# Mutating a Minibinder Against a MarR Family Regulator

The target was a DNA-binding transcriptional regulator of the MarR family. The site on it was mostly helical, with neighboring strand and loop residues, and was met by a three-helix minibinder of 90 residues. All structures and binding effects described here were predicted by computation, and none was measured in a laboratory.

Target sequence: MREGVRPRDPERAAALELVHRLRDVALRLDLAIGEFAKTTGLHNTDVRALVRLLDAERAGVEATPTWLAQQLGMTSQATTAVIHRLEAAGHVERRRSRTDGRSSRLQVSDSAIALGWQFFGPLLDQLVATTSTFTKDDQATITKYLTALTEAID

Starting binder sequence: MKFLIKIFKNPEGFKEYKKSFMEYVEEILMNRMESEYEEELEENGDPDEEDEKKILKKLKKKYEKKAKRIYKLFMKYIKEKLEKLEEEEQ

This is the structural model for those sequences.
């Protein structure tokens, strides 16, 4: 029999619980992606790409195929396949890159903007409403935490 | 879908849902309009003040039309979804 389970200090246990709650939220959000994919006939990866492209457009970030591959953790070949399917479905268009006129950037179509909001908008509204029940100081602390976690993973 | 039923049972909820949609569209389209203006400068150089006003007026009109088109698509998708939900409840 192994030696008894050694208790961790309470601060580590509390921190681990927060990390597990974050993971649960992330998994629940990914379920919404699966439902959208099922409804539209897209692959889960295609929907993840579309979400990243919409987020980039809202943030004013230029989305190139190379950038998208990095965001999805995928090869350039797999990313090209995703882009082709989204183009064929009428959800993504290629435009000339602003910084390099010989390369391309990706833009979400008008129909995909409307469809994406119809599907994800109510969930986002609910999450924003929940976030708004916290004080501005609390939200700043939460933002700092999420930013630090994102940097630790990258 | 369960969230759509919740929104339509609350008239203030539906009003806020439309407001949130329009803010979402505005964020995207403002970034696109700014990007298109910068492309114009790269291709044709900096305009004088009169030409700048003409360019901006043309871009604003273009993007207002896009916003209306996107809103129309949004309302179409919601209408179709509600009709399906009503059929399932019959």
């Amino acid at each position: 029999m192994r030696e008894g389970v050694r208790p961790r200090d309470p601060e580590r246990a509390a921190a681990l619980e927060l990390v597990h709650r974050l993971r649960d939220v992330a998994l629940r959000l990914d379920l919404a992606i699966g439902e959208f994919a099922k409804t539209t006939g897209l692959h889960n990866t295609d929907v993840r790409a579309l979400v990243r492209l919409l987020d980039a457009e809202r943030a004013g970030v230029e989305a190139t195929p190379t950038w998208l591959a990095q965001q999805l953790g995928m090869t350039s070949q797999a990313t090209t396949a995703v882009i082709h399917r989204l183009e064929a479905a009428g959800h993504v268009e290629r435009r000339r890159s602003r910084t390099d006129g010989r390369s391309s950037r990706l833009q979400v179509s008008d129909s995909a903007i409307a469809l994406g909001w119809q599907f994800f908008g109510p969930l986002l509204d609910q999450l924003v409403a929940t976030t708004s029940t916290f004080t501005k100081d609390d939200q700043a602390t939460i933002t700092k935490y999420l930013t630090a976690l994102t940097e630790a993973i990258d | 879908m369960k969230f759509l039923i919740k929104i339509f049972k609350n008239p203030e909820g539906f009003k806020e849902y439309k407001k949130s949609f329009m803010e979402y569209v505005e964020e995207i389209l403002m970034n696109r309009m700014e990007s298109e203006y910068e492309e114009e400068l790269e291709e044709n150089g900096d305009p004088d003040e009169e030409d700048e006003k003409k360019i901006l007026k043309k871009l604003k009109k273009k993007y207002e039309k896009k916003a209306k088109r996107i809103y129309k698509l949004f309302m179409k998708y919601i209408k179709e979804k509600l009709e399906k939900l009503e059929e399932e409840e019959q």

The target offered nonpolar surface around I113, W117 and P122, and charges at E57, R58, R98, R105, D110 and D125. Residues numbered above 90 always belong to the target. Each variant was built on and compared with the reference, the best design up to that point.

## E to Q at position 43, K to D at position 81

This pair matched the starting design in predicted binding. Binder position 43, in helix 2, made no lasting contact with either side chain. In helix 3, D81 formed a hydrogen bond to target Q118, which lysine had only grazed, while binder I7 lost contact with P122. The new bond brought no net benefit, and neither mutation was kept.

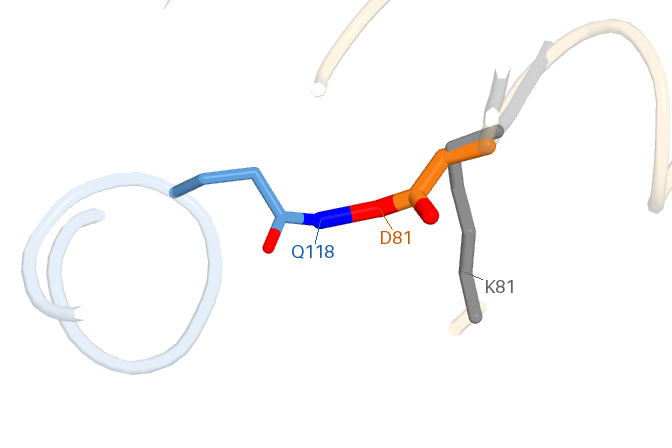
K to D at position 81 beside target Q118, with the old side chain gray, the new one orange and the target blue. Here and below, any dashes link polar atoms that lie close in one sampled model; the text follows the consensus of the predictions, so the two can differ.

## Y to N at position 17, I to T at position 70

This variant was a weaker predicted binder than the reference and was dropped. Binder Y17, in helix 2, had rested on target W117 and P122, and I70, in helix 3, on D110, I113 and A114. Smaller polar residues plausibly covered less of this surface, but the variant could not be placed reliably, and neither mutation was tested alone.

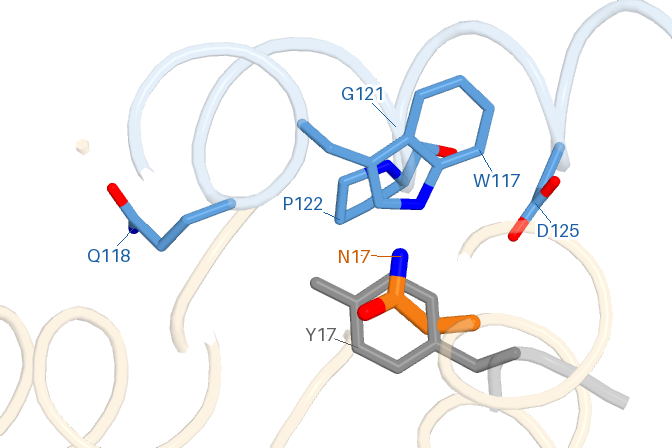
Y to N at position 17, with target W117, Q118, G121, P122 and D125.

## R to V at position 32, K to H at position 81

These mutations were expected to compromise binding severely and were discarded. Binder R32 had formed salt bridges with target E57 and D110, leaned on Q107 and hydrogen-bonded to the V108 backbone. Valine has neither the charge nor the reach for that. Since K81 had hardly touched the target, losing arginine was the likelier cause, although no dependable pose emerged.

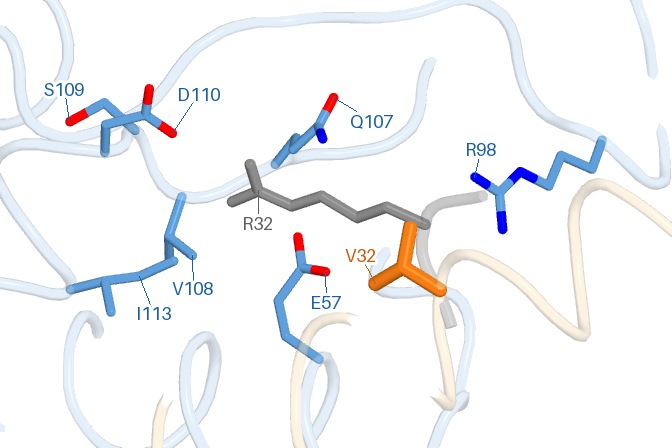
R to V at position 32, with target residues including E57, Q107, V108 and D110.

## M to I at position 33

This mutation left predicted binding level with the reference and was not retained. Although next to binder R32 in helix 2, neither methionine nor isoleucine steadily engaged the target. Binder M1 lost its contact with F119 at no evident cost.

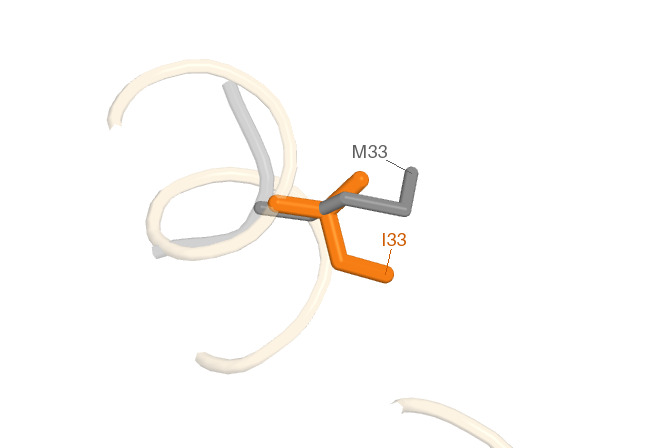
M to I at position 33, with no target residue near enough to draw.

## L to Q at position 4, S to H at position 20, Y to D at position 24

This variant was a stronger predicted binder and became the reference. In helix 1, L4 had only brushed target Q118, whereas Q4 hydrogen-bonded to the F119 backbone and lay against P122. In helix 2, H20 kept serine's contact with W117 and hydrogen bond to D125, and added packing against D125.

Binder Y24 had lain against target R58, I113 and W117. D24 gave up I113 but added a salt bridge to R58 and a hydrogen bond to W117, as a carboxylate can pair with both arginine and the indole NH. Binder E27 lost its own bridge to R58 and I28 left I113, while F3, F8 and I78 gained contacts. Any of the three mutations could have contributed.

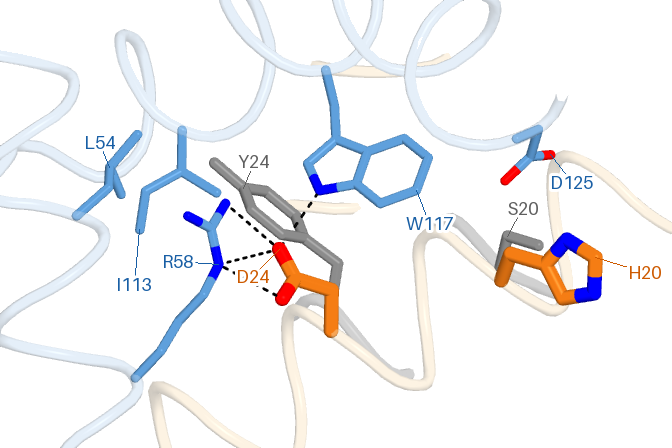
Y to D at position 24 and S to H at position 20, with target L54, R58, I113, W117 and D125.

## M to S at position 1

This mutation was predicted to improve binding and was carried forward. The binder's terminal methionine had touched target A32 and L123, while serine found no steady partner. However, binder F3 gained contact with Q126, and Q4 bonded to the Q118 backbone. Trimming the terminal side chain may have let helix 1 settle more favorably.

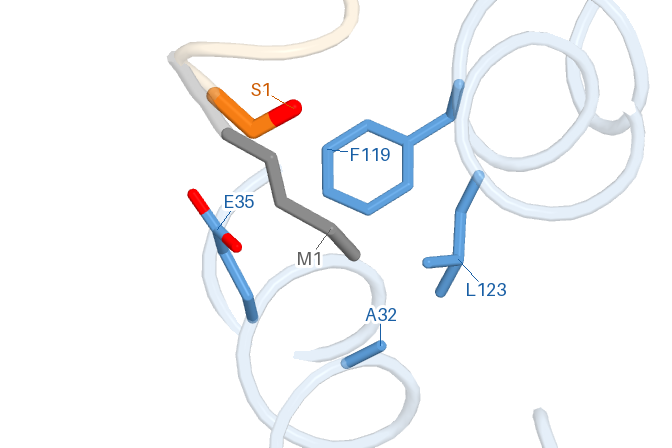
M to S at position 1, with target A32, E35, F119 and L123.

## I to T at position 28, I to S at position 78

This pair underperformed the reference in the predictions and was set aside. Binder I28 had pressed against target E57 and R58, which threonine scarcely reached, and position 78 lost its marginal contact with Q118. The binder also lost Q4's backbone bond and the contacts of E38 with R98 and F74 with W117, so the cost may have been partly indirect.

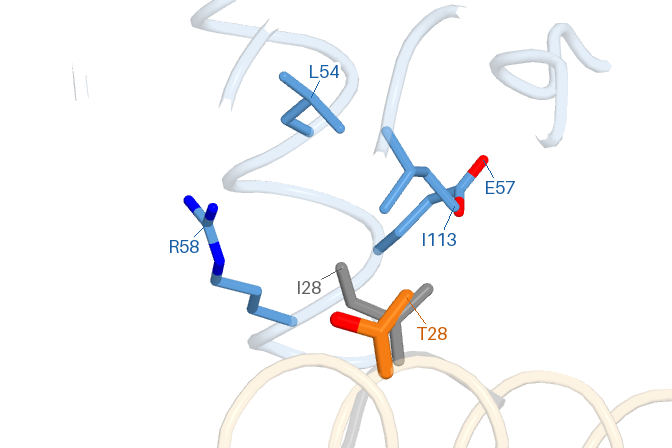
I to T at position 28, with target L54, E57, R58 and I113.

## E to I at position 27

This variant was modelled as an equally effective binder, so the reference stood. Binder E27 by now only skimmed target R58. Isoleucine packed against that arginine, while binder E38 lost contact with R98. The exchange apparently made little difference.

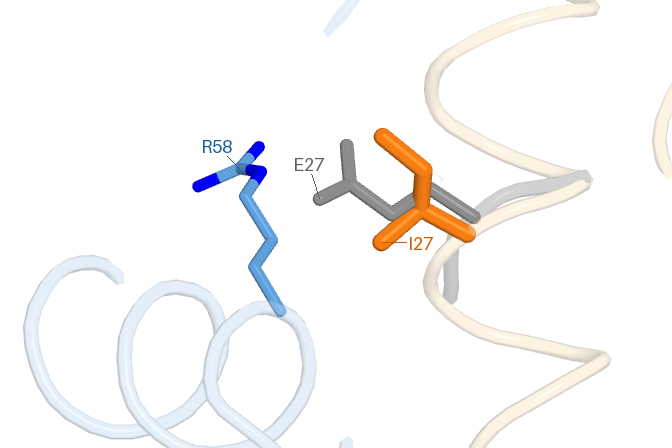
E to I at position 27 beside target R58.

## F to Y at position 3, F to E at position 21, E to I at position 38

These mutations were predicted to impair binding greatly and were rejected. Binder Y3 kept target P122 and Q126 but lost L123, and I38 largely withdrew from R98. F21 had lain against W117, which E21 hardly reached, and binder D24 also lost its hold on that ring. A charge replacing an aromatic neighbor of W117 plausibly did harm, though the other mutations may have shared the blame.

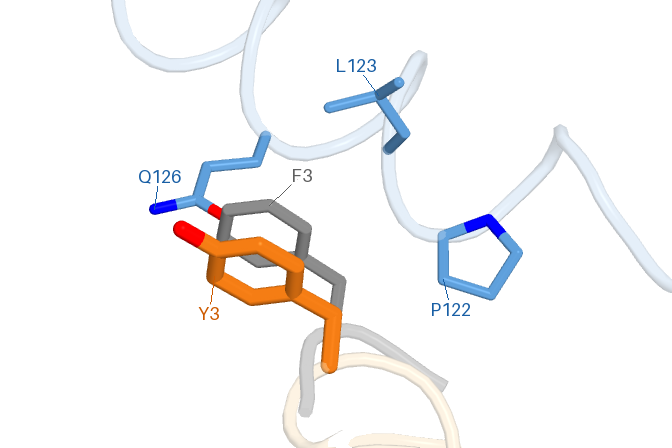
F to Y at position 3, with target P122, L123 and Q126.

## F to L at position 21, E to Q at position 39

This pair fell below the reference in predicted binding and was not kept. Binder L21 still touched target W117, though without an aromatic face. Neutral Q39 lost glutamate's salt bridge to R105 and its contact with R98. Either change could explain the decline, which new contacts from binder S35, I70 and F74 did not prevent.

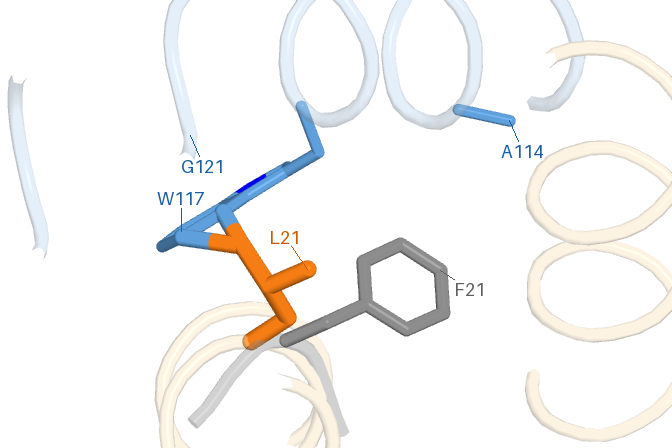
F to L at position 21, with target A114, W117 and G121.

## F to Y at position 8, E to Q at position 38

This variant was predicted to bind about as well as the reference, which stayed in place. Binder position 8 traded packing on target P122 for hydrogen bonds to the backbone and side chain of Q118, an option that tyrosine's hydroxyl opens. Position 38 let go of R98, while binder I28 and F74 gained contacts. Gains and losses seemingly balanced.

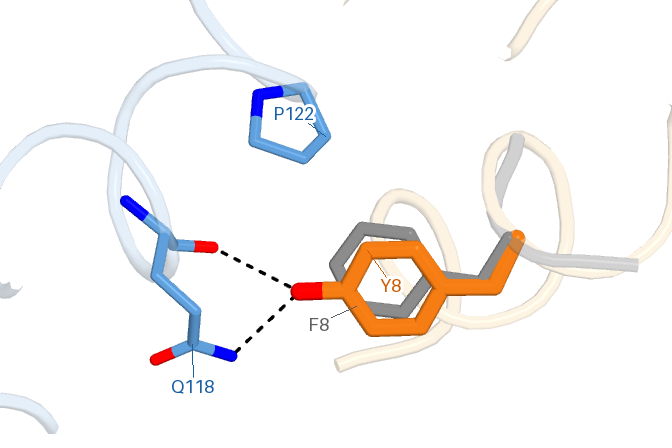
F to Y at position 8, with target Q118 and P122.

## F to M at position 3, D to Q at position 24, I to V at position 78

Binding was expected to suffer with these mutations, and they were dropped. Binder M3 retained phenylalanine's partners, and position 78 remained at the fringe of Q118. Q24 still lay against target W117 but lost the hydrogen bond to it and the salt bridge to target R58. That made position 24 the leading suspect, although binder Q4 also lost its backbone bond.

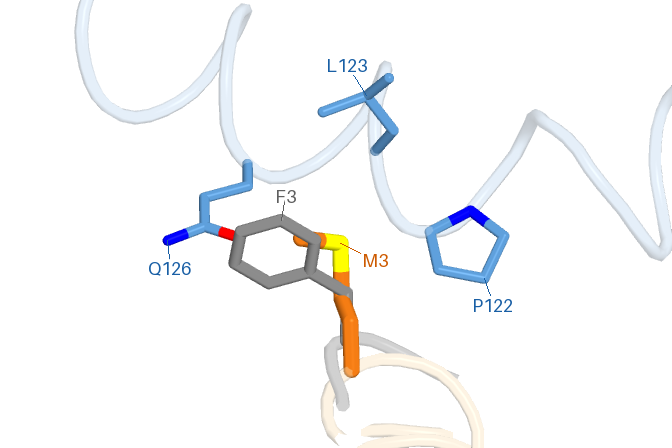
F to M at position 3, with target P122, L123 and Q126.

## Q to I at position 4, D to Q at position 24, R to K at position 69

This set trailed the reference by a wide predicted margin and was discarded. Binder I4 stayed on target P122, but its nonpolar side chain could not bond to the Q118 backbone. Q24 offered target R58 a hydrogen bond in place of a salt bridge and no longer bonded to W117. K69 kept arginine's charge yet lost the bridge to D110. These polar losses across all three helices probably added up.

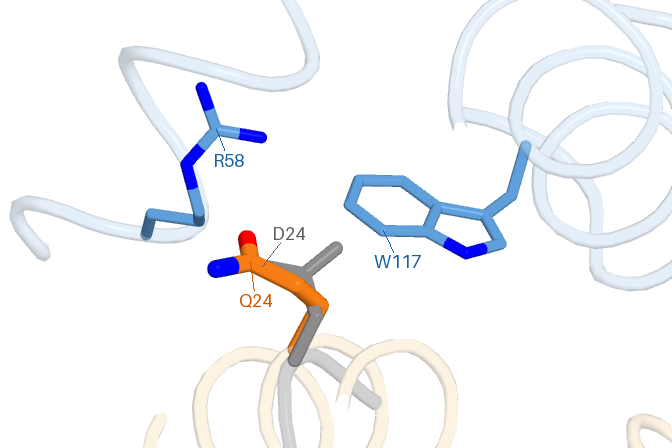
D to Q at position 24, with target R58 and W117.

## Y to K at position 17, D to S at position 24

This variant was a much weaker predicted binder and was rejected. Binder Y17 had covered target W117, G121 and P122 while bonding to the W117 backbone. Lysine kept only P122 and added a salt bridge to D125. S24 hydrogen-bonded to target R58 and W117 but lacked a charge. The new interactions apparently could not replace the tyrosine and the carboxylate.

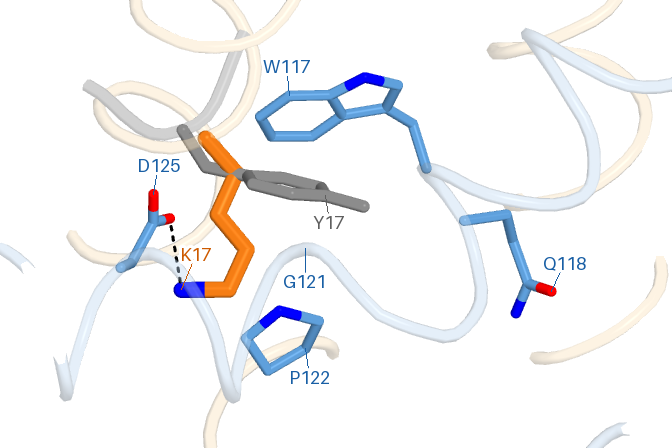
Y to K at position 17, with target W117, Q118, G121, P122 and D125.

## G to L at position 13, K to R at position 66

These mutations were predicted to strengthen binding, and both entered the reference. In helix 3, R66 preserved lysine's salt bridge to target D110 and also packed against it. Binder K6 gained a hydrogen bond to Q126, while E38 left R98. Position 13 had no steady contact before or after, but replacing flexible glycine may have stabilized helix 2. The two contributions were not separated.

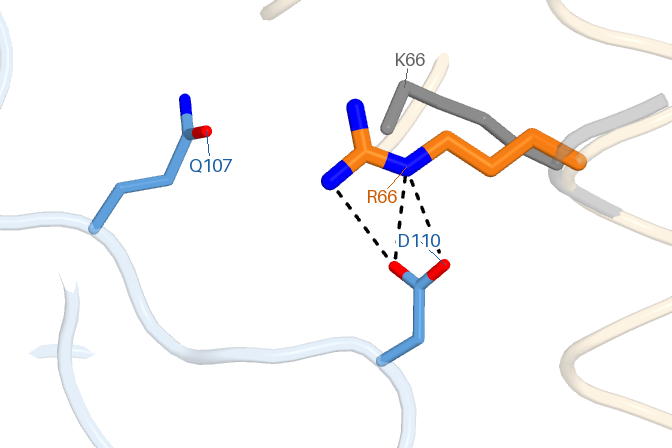
K to R at position 66, with target Q107 and D110.

## N to S at position 31, I to T at position 70

This pair outperformed the reference in predicted binding and was adopted. Binder N31 had bonded to the backbone of target E57 and R58 and touched target G60, and serine did none of this. T70 kept D110 but lost I113, and binder D24 and I28 also shed packing. The contacts did not explain the gain. Still, T70's presence here suggested that its earlier poor showing owed more to the accompanying loss of Y17.

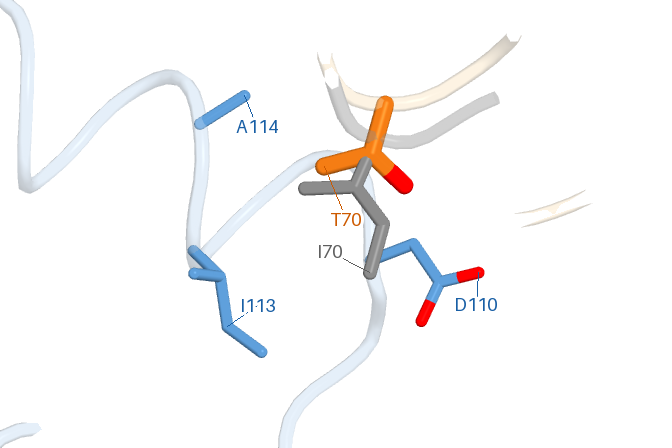
I to T at position 70, with target D110, I113 and A114.

## I to V at position 7, K to Y at position 81

This variant was computed to be a stronger binder and became the reference. Binder V7 sat on target P122 as isoleucine had, and Y81, like lysine, only grazed Q118. A subtle change in fit was possible, but the unchanged contacts gave no reason to credit either mutation.

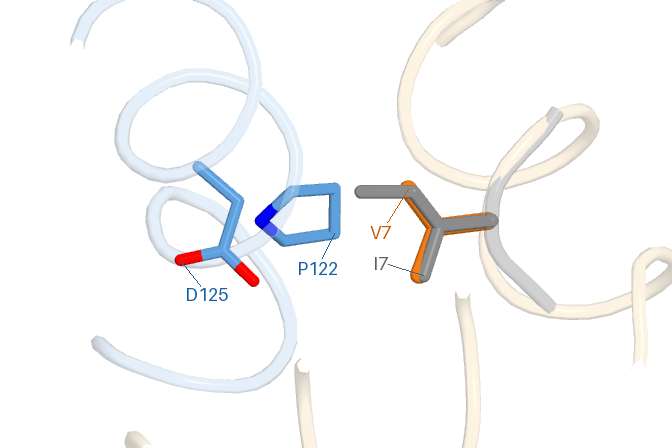
I to V at position 7, with target P122 and D125.

## V to I at position 7, F to H at position 8, Y to P at position 17

These mutations were expected to damage binding heavily and were not kept. The binder shifted: position 7 moved from target P122 to L123, and position 8 left Q118 and P122 to touch F119 and bond to target E35. Binder P17 lost all of tyrosine's contacts, and F3 lost its packing too. Proline, which disrupts helices, was the likeliest cause, though it was not isolated.

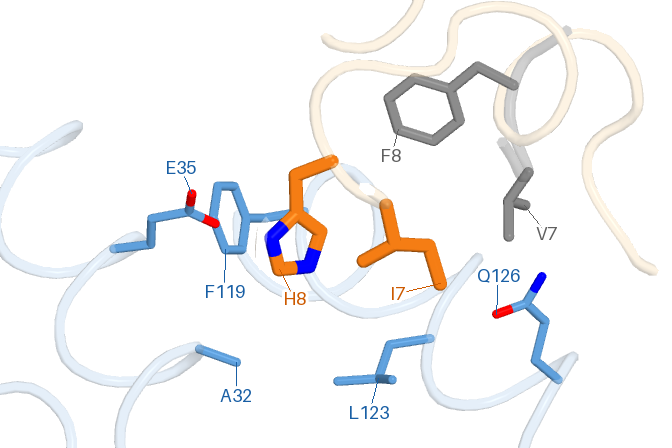
F to H at position 8 and V to I at position 7, with the old binder laid onto the new pose beside target A32, E35, F119, L123 and Q126.

## The final design

The best design overall was the variant that introduced V7 and Y81. It also carried S1, Q4, L13, H20, D24, S31, R66 and T70. It was predicted to bind far better than the start, with a confidently modelled interface.

Final sequence: SKFQIKVFKNPELFKEYKKHFMEDVEEILMSRMESEYEEELEENGDPDEEDEKKILKKLKKKYEKRAKRTYKLFMKYIKEYLEKLEEEEQ

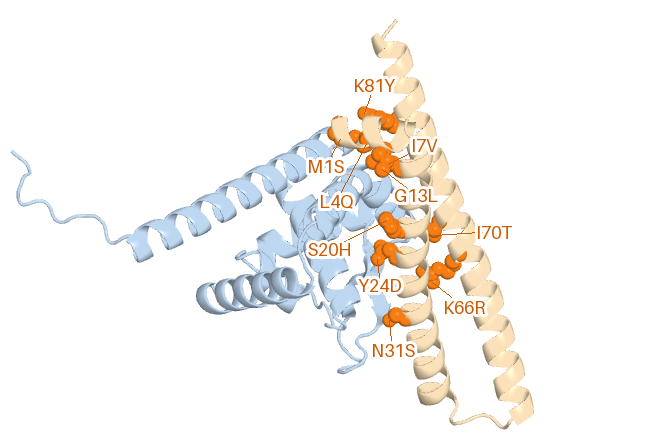
The final complex, with the target pale blue, the binder pale orange and the side chains that differ from the start as orange spheres.

## What this target wants from a binder

The predictions favored surrounding target W117 with both rings and polar partners: binder Y17, F21 and F74, H20 reaching to D125, and aspartate at position 24 linking W117 to target R58. Around P122 they favored nonpolar side chains at binder positions 3, 7 and 8, although tyrosine was tolerated at 8. Nearby, they favored glutamine at 4 for the target backbone and serine over methionine at 1.

On the charged side, the favored design placed R32 between target E57 and D110, R66 against D110, and glutamates at 38 and 39 opposite R98 and R105, with position 38 appearing the more forgiving.

The predictions argued against replacing binder Y17, F21, D24 or R32, since every variant that did so fared worse, though always with other mutations present. They also gave little reason to add contacts for their own sake, as some new hydrogen bonds brought no net gain and some improved variants touched the target less.